Engineer: Which two sequences are we working from?

Analyst: The target is a heavy-metal-associated domain-containing protein from Nocardioides, possibly just one domain of it.

Target sequence: MCTSCNCSTAGTQTIDISTPEAAQTWSEEFTLTGVTCGGCAGNVTDAVTNVEGVDRAEVDVARSTLTVHAPSAVPREAIAAAVSAAGYGMG

Starting binder, a 91-residue minibinder: SSKSKPKHLRITVPKNPKSPKGYITTVKLNGPTLKGKFSQKGDKYIAEAFLYDKKGNLLKLWRHNGTDPSKVLKKFPEIMREAAADFLELQ

Predicted starting complex, target first:
């Protein structure tokens, strides 16, 4: 994309990525079932990020885990419901 | 013993949050690939990071959505920092 677009002057800026310090005060890791591919991870993260209060969702496909980040705890049932609606399980 | 591998990655991000043509950045380091995407779907702006193994399988996905393009664009480097930490640990 960028190699052929008009991004040559005003479209981007460069940032340094250093070792991050987590800005969120709450995070929780959950086990997923049925998530075996990258497409599945996309569906789960899309569903979970739409849950009220969720800042960010991370899915580790190899470990079958979902990590949720938020400024405060999000009810597990809300996360589980979103995962279930997407067609997957949460243990 | 600390690994003295570089903890800094330089990535490009959109300068203007209201330039919603879709933006993709990719960082590759002798194996895993880190891809960042900033895009718009309707009224939502989406910041994503994708971590792939050296075989091209999606390992982890981070996603943050919002309706305020400036807030989402601010989150994009935060997501990329989180992903970069995992990316560098895979080295």

Engineer: Where on the target does the binder sit?

Analyst: The site combines the edge of a target strand, Thr12 to Asp16, with the loop after it, Ile17 to Ala22. Beside these lie a helical face from Gly38 to Asn50 and a second strand, Asp55 to Asp60. So it offers exposed backbone, greasy patches such as Ile15 and Ile17, and several acids. All the structures are models, and every statement about binding is a prediction drawn from them, not a measurement. The starting design has no reliably modelled placement, so its contacts can't be read.

Engineer: The first candidate carries Lys21Met, in a binder loop. What does the substitution do?

Analyst: With no trusted placement, the old lysine has no readable contacts. Predicted affinity is about level, so the baseline stays. Met21 has no lasting contact with the target either, which fits a position that matters little.

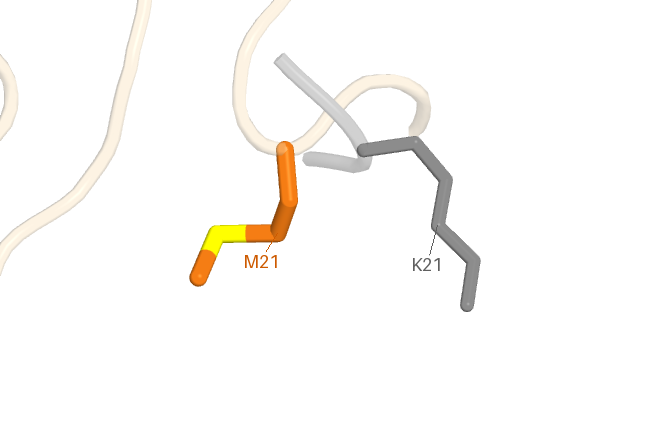
Close-up of Lys21Met, with the old side chain in gray and the new one in orange; no target residue is close enough to be drawn in blue. Here and below, any dashes link polar atoms that lie close in one sampled model; the text follows the consensus of the predictions, so the two can differ.

Engineer: Next is Leu9Ile+Asn65Thr, one substitution in a loop and one in the binder's fifth strand. What happens?

Analyst: Neither old residue has a readable contact. The pair is a poorer predicted binder, and the baseline is kept. The new placement is no more trustworthy, so the contacts explain nothing, and the two substitutions can't be separated.

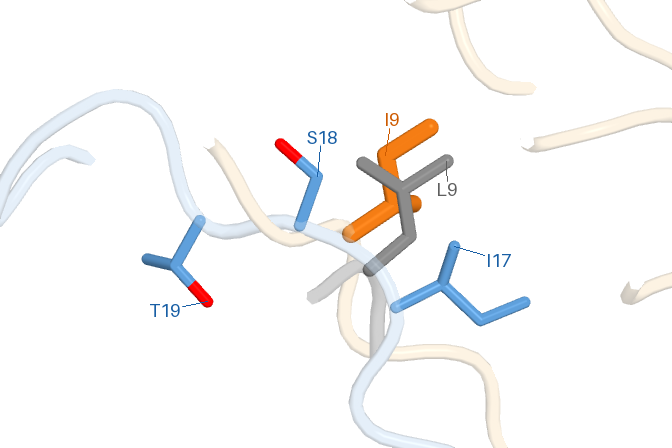
Close-up of Leu9Ile, with target residues Ile17, Ser18 and Thr19.

Engineer: What about His8Tyr, in the loop leading into the first strand?

Analyst: His8 can't be placed reliably beforehand. The candidate ranks about equal, so the baseline is unchanged. Tyr8 now rests against the target's Asp16, but that visible contact brings no predicted gain, and the model doesn't show why.

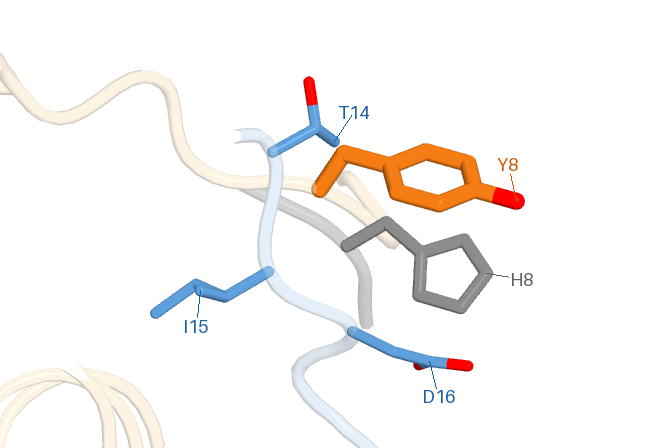
Close-up of His8Tyr, with target residues Thr14, Ile15 and Asp16.

Engineer: Then Arg63Phe, in strand five. Does the swap from charged to aromatic matter?

Analyst: Arg63's contacts are unreadable in this baseline. The substitution is predicted to impair binding, and it isn't carried forward. Phe63 has no reliable placement either. Losing a positive charge near an acidic surface may contribute, but that is only an inference.

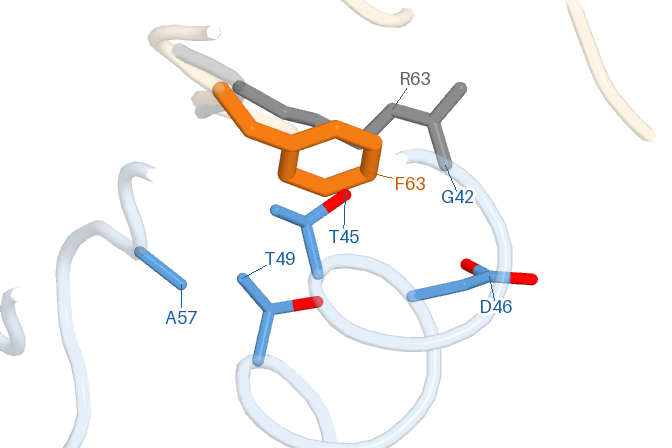
Close-up of Arg63Phe, with target residues Gly42, Thr45, Asp46, Thr49 and Ala57.

Engineer: Asn65Lys is also in strand five. What changes there?

Analyst: Asn65 starts without a readable contact. The candidate is a better predicted binder and becomes the new baseline. Lys65 forms a salt bridge with the target's Asp46, lies against Thr49 and hydrogen-bonds to Asn50. The likely reason is charge: lysine can pair with an acid where neutral asparagine can't.

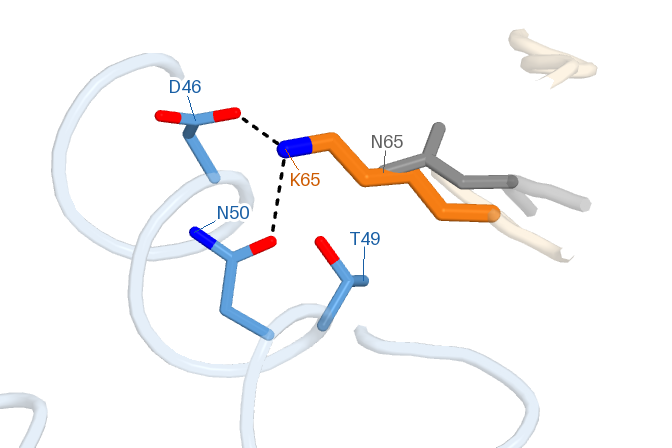
Close-up of Asn65Lys, with target residues Asp46, Thr49 and Asn50.

Engineer: On that baseline, Ala84Gly trims a helix residue. What was the alanine doing?

Analyst: Ala84 sits against the target's Ile17. With glycine, predicted affinity is lower, so the baseline stands. Gly84 has no lasting contact. Elsewhere, Arg10 loses its salt bridge with Asp16 and Ile11 its packing on Ile15, while Trp62 gains a hydrogen bond to Glu58. Less greasy surface against Ile17 is a plausible cause.

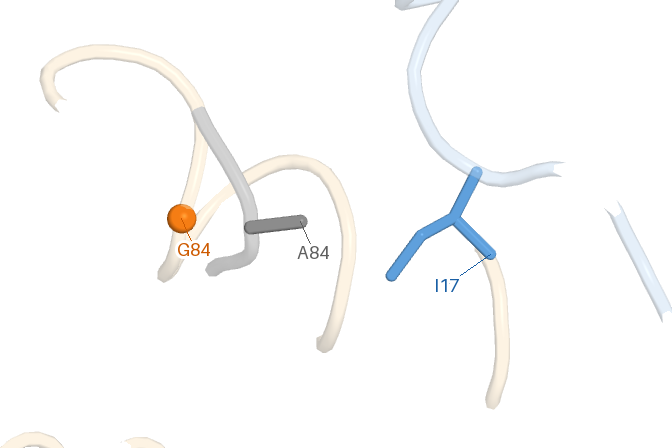
Close-up of Ala84Gly, with target residue Ile17.

Engineer: Now a triple, Ile11Val+Pro14Gln+Arg63Tyr. What do those three positions contribute before the change?

Analyst: Ile11 pairs backbone to backbone with the target's Ile15 and covers Ile15 and Ile17. Pro14 only grazes Gly11 to Gln13. Arg63 hydrogen-bonds to Thr45 and to the backbone of Gly42, lies along Thr45, Asp46 and Thr49, and pairs through its backbone with Ala57. The triple is a far poorer predicted binder and is dropped. No reliable placement survives, so no single substitution can be blamed, though tyrosine can't replace arginine's charge.

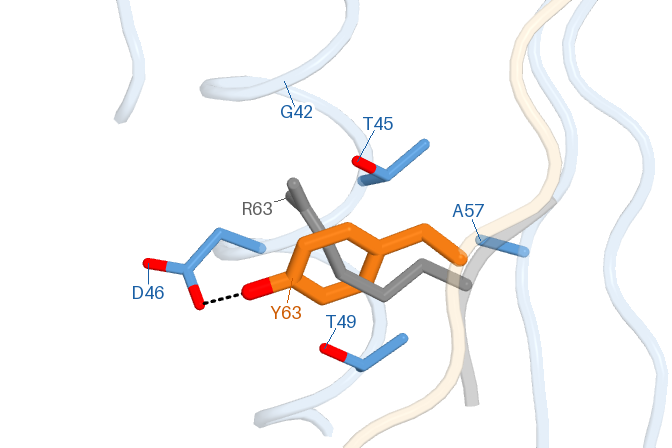
Close-up of Arg63Tyr, with target residues Gly42, Thr45, Asp46, Thr49 and Ala57.

Engineer: Another triple, all in strand five: Leu59Thr+Leu61Val+Lys65His. How does it fare?

Analyst: Leu59 pairs backbone to backbone with the target's Val61. Leu61 does so with Val59 and also covers Ala41 and Thr45, while Lys65 holds Asp46, Thr49 and Asn50. The modelled interaction gets much weaker, and the baseline stays. The placement is no longer reliable. Smaller or more polar side chains and a weaker positive charge may all play a part, but they can't be told apart.

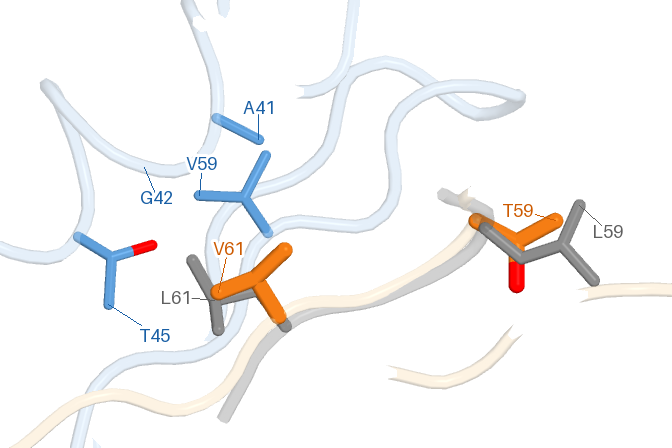
Close-up of Leu61Val and Leu59Thr, with target residues Ala41, Gly42, Thr45 and Val59.

Engineer: Ile11Val returns, now as Ile11Val+Pro14Ser. What does the first strand do with it?

Analyst: The old contacts are those just described: Ile11 on Ile15 and Ile17, Pro14 grazing its neighbours. The pair ranks lower and isn't kept. Val11 still touches Ile15 but no longer reaches Ile17, and its backbone pairs with Gln13 instead. Ser14 holds nothing steadily, and Arg10 loses its salt bridge with Asp16. Valine's smaller greasy surface is a possible reason, not isolated from the serine.

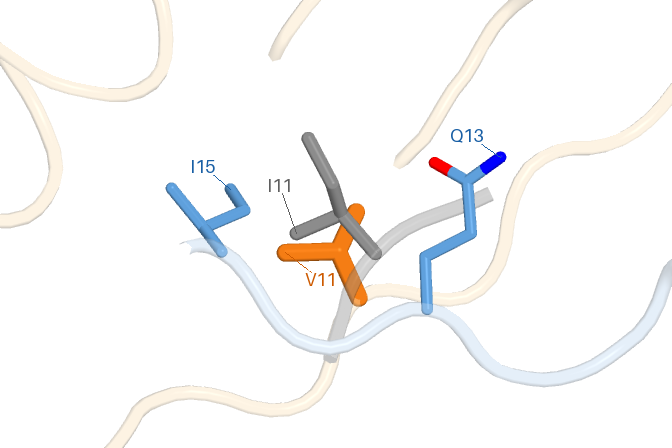
Close-up of Ile11Val, with target residues Gln13 and Ile15.

Engineer: Lys35Glu+Lys65Ser removes two lysines. Which of them was touching the target?

Analyst: Only Lys65, through Asp46, Thr49 and Asn50; Lys35 has no steady contact. The candidate is predicted to bind far more weakly, so the baseline is retained. Its placement is unreliable. Serine has no charge to offer Asp46, which probably matters, but Lys35Glu may add to the damage.

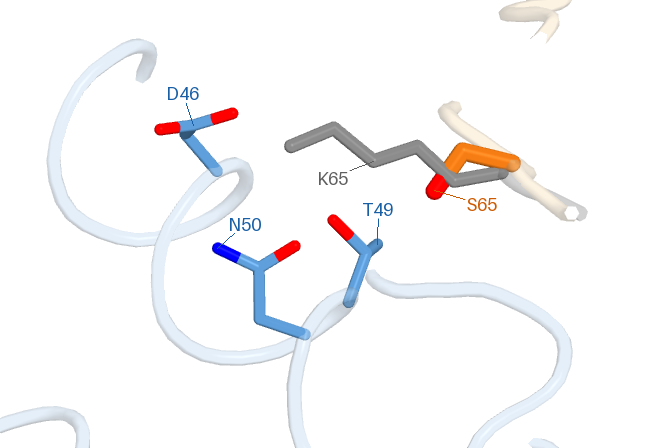
Close-up of Lys65Ser, with target residues Asp46, Thr49 and Asn50.

Engineer: Ile11Phe tests a larger greasy residue in the first strand. Is it tolerated?

Analyst: Ile11 covers Ile15 and Ile17 and pairs with Ile15's backbone. The substitution leaves predicted affinity about the same, and the baseline stays. Phe11 keeps only the packing on Ile15, and Arg10's salt bridge with Asp16 goes too. The contacts don't explain why those losses cost so little.

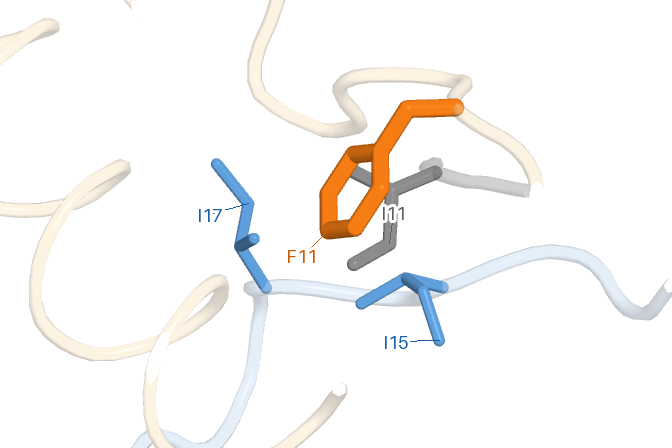
Close-up of Ile11Phe, with target residues Ile15 and Ile17.

Engineer: Glu82Asp, in the helix, keeps the charge but shortens the side chain. What does it meet?

Analyst: Glu82 forms a salt bridge with the target's Arg56 but also sits near Glu58, a like charge. The candidate ranks higher and is the new baseline. Asp82 keeps the bridge to Arg56, and the close approach to Glu58 is gone, so reduced repulsion is a reasonable inference. Contacts around His8, Leu9 and Arg10 also shift.

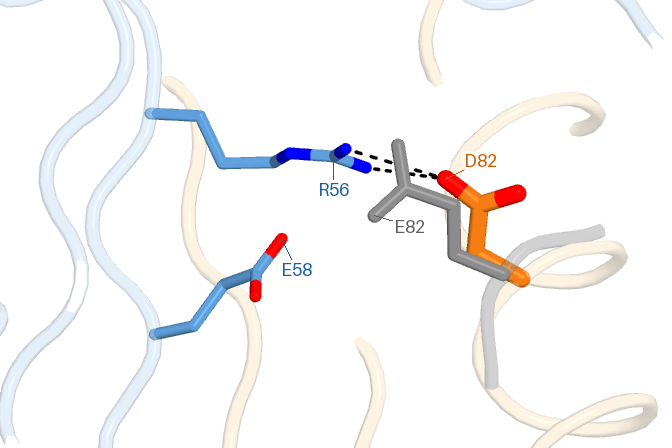
Close-up of Glu82Asp, with target residues Arg56 and Glu58.

Engineer: On that baseline comes Pro20Ser+Leu61Phe+Glu78Asp. What was in place?

Analyst: Pro20 touches nothing steadily, Leu61 covers Ala41 and Thr45, and Glu78 lies against the target's Glu21. The triple is a much poorer predicted binder and is set aside. The binder settles in a different pose, where none of the three new residues has a lasting contact. Phenylalanine's bulk may not suit leucine's place, but the combination leaves that open.

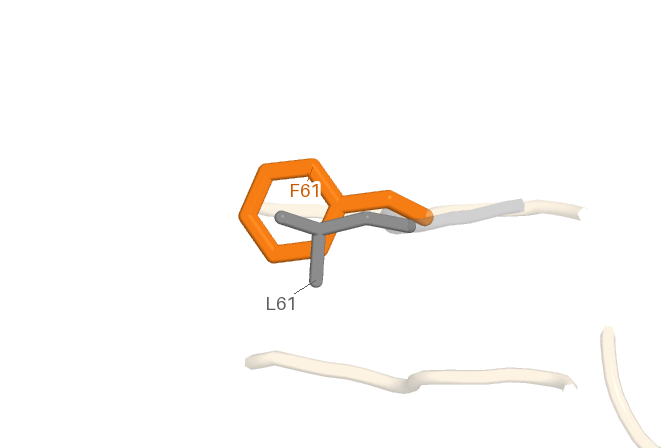
Close-up of Leu61Phe, with no target residue close enough to be drawn.

Engineer: Leu61Ile+Arg81His keeps position 61 greasy and changes a helix residue. Any effect?

Analyst: Leu61 has its usual contacts; Arg81 hydrogen-bonds to the backbone of Asp16 and lies against Asp16 and Ile17. Predicted affinity hardly moves, so the baseline remains. Ile61 reproduces leucine's contacts, as a similar greasy side chain might. His81 gives up the hydrogen bond but leans on Ile17, Thr19 and Pro20.

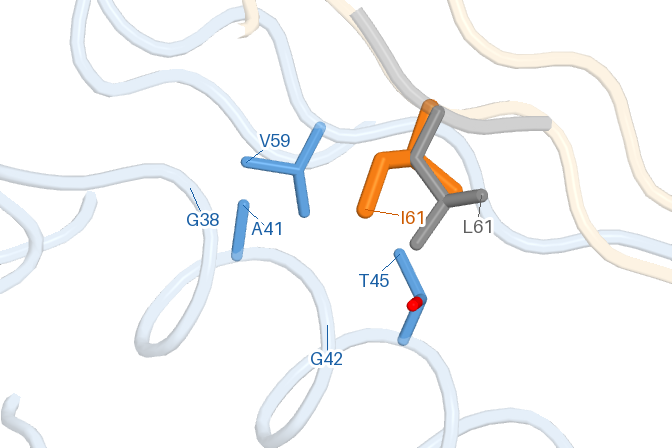
Close-up of Leu61Ile, with target residues Gly38, Ala41, Gly42, Thr45 and Val59.

Engineer: Next, Glu48Asp+Thr67Lys+Pro77Ile. Which of these faces the target?

Analyst: Only Pro77, in the helix, which rests on Gln13. The triple is predicted to improve binding and becomes the baseline. Ile77 now sits on Ile15, greasy against greasy, a plausible source of the gain. Asp48 and Lys67 touch nothing steadily, yet their share remains untested. Ile11 also regains its backbone pairing with Ile15.

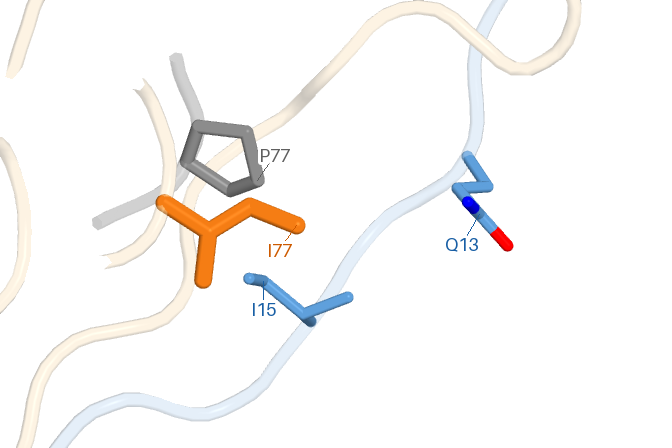
Close-up of Pro77Ile, with target residues Gln13 and Ile15.

Engineer: Ala84Gly comes back, paired as Ala84Gly+Phe87Leu. What does it do in this context?

Analyst: Ala84 again lies against Ile17, while Phe87 has no steady contact. This time the candidate is a better predicted binder, and it replaces the baseline. Gly84 only grazes Ile17 and Leu87 touches nothing lasting. New hydrogen bonds appear elsewhere: Leu9's backbone to Ser18, and the side chains of Arg81 and Asp82 to the backbones of Asp16 and Glu21. Whether Phe87Leu or the changed background reverses the earlier glycine result is unresolved.

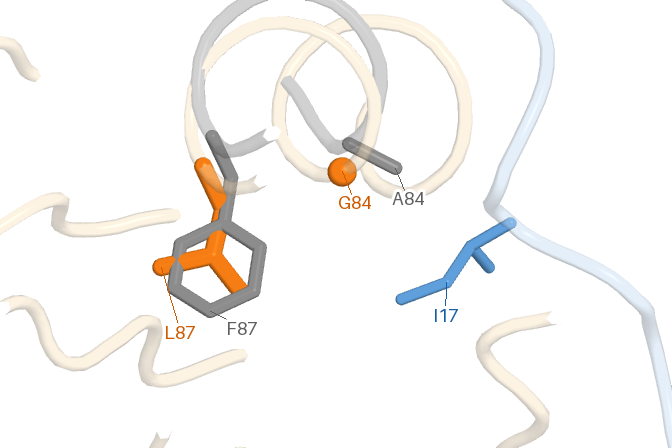
Close-up of Ala84Gly and Phe87Leu, with target residue Ile17.

Engineer: And Thr12Phe+Met80Phe, two aromatics at once?

Analyst: The binder's Thr12 sits against the target's own Thr12, and Met80 covers Ile17. The pair is a poorer predicted binder, so the baseline holds. Phe12 merely skims Gly11 and Thr12, and Phe80 moves to Ile15. The first strand's backbone pairing also shifts, with Leu9 now pairing with Ile15 rather than Ile17. The bulk of the new rings may disturb the fit, but neither is tested alone.

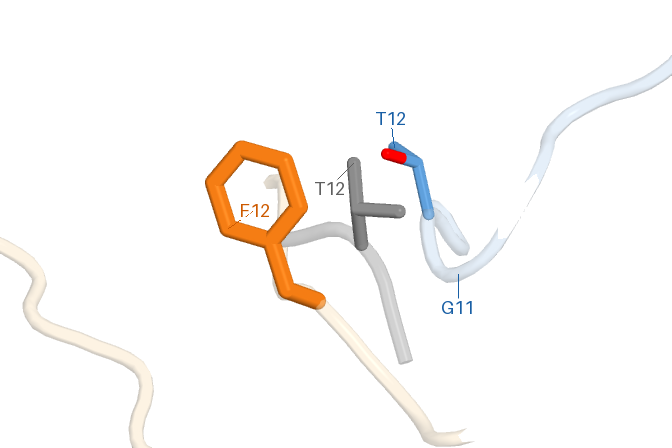
Close-up of Thr12Phe, with target residues Gly11 and Thr12.

Engineer: Which design stands at the end?

Analyst: The one with Ala84Gly+Phe87Leu, which also carries Asn65Lys, Glu82Asp, Glu48Asp, Thr67Lys and Pro77Ile. It is a far better predicted binder than the start, and its placement is now modelled with confidence.

Final binder: SSKSKPKHLRITVPKNPKSPKGYITTVKLNGPTLKGKFSQKGDKYIADAFLYDKKGNLLKLWRHKGKDPSKVLKKFIEIMRDAGADLLELQ

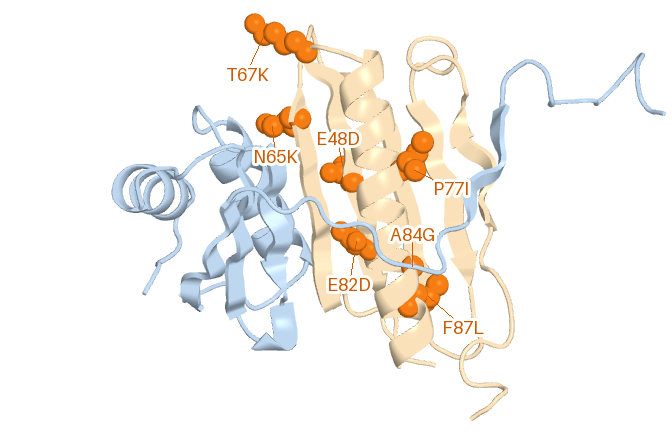
The whole final complex, target in pale blue and binder in pale orange, with the side chains that differ from the start as orange spheres.

Engineer: So what does this target want from a binder?

Analyst: The predictions favor two strands and a helix, each with its own chemistry.

In strand five, position 65 wants lysine, facing Asp46; every candidate that lacks it there ranks lower than one that has it, though histidine and serine came with other changes. Position 63 favors arginine, reaching Thr45 and Gly42, over an aromatic. Position 61 suits leucine or isoleucine against Ala41 and Thr45; valine and phenylalanine appear only in failing combinations.

In the first strand, position 11 wants a greasy residue over Ile15. Isoleucine and phenylalanine rank alike, while valine is doubtful. Backbone pairing along this edge is worth preserving.

On the helix, position 82 favors aspartate, near Arg56 without crowding Glu58. Isoleucine at 77 and methionine at 80 suit the greasy Ile15 and Ile17, though neither is isolated. Glycine at 84 depends on context.

What to avoid, on these predictions, is removing positive charge opposite Asp46, placing acids too near Glu58, and adding bulky rings without checking that the strand pairing survives.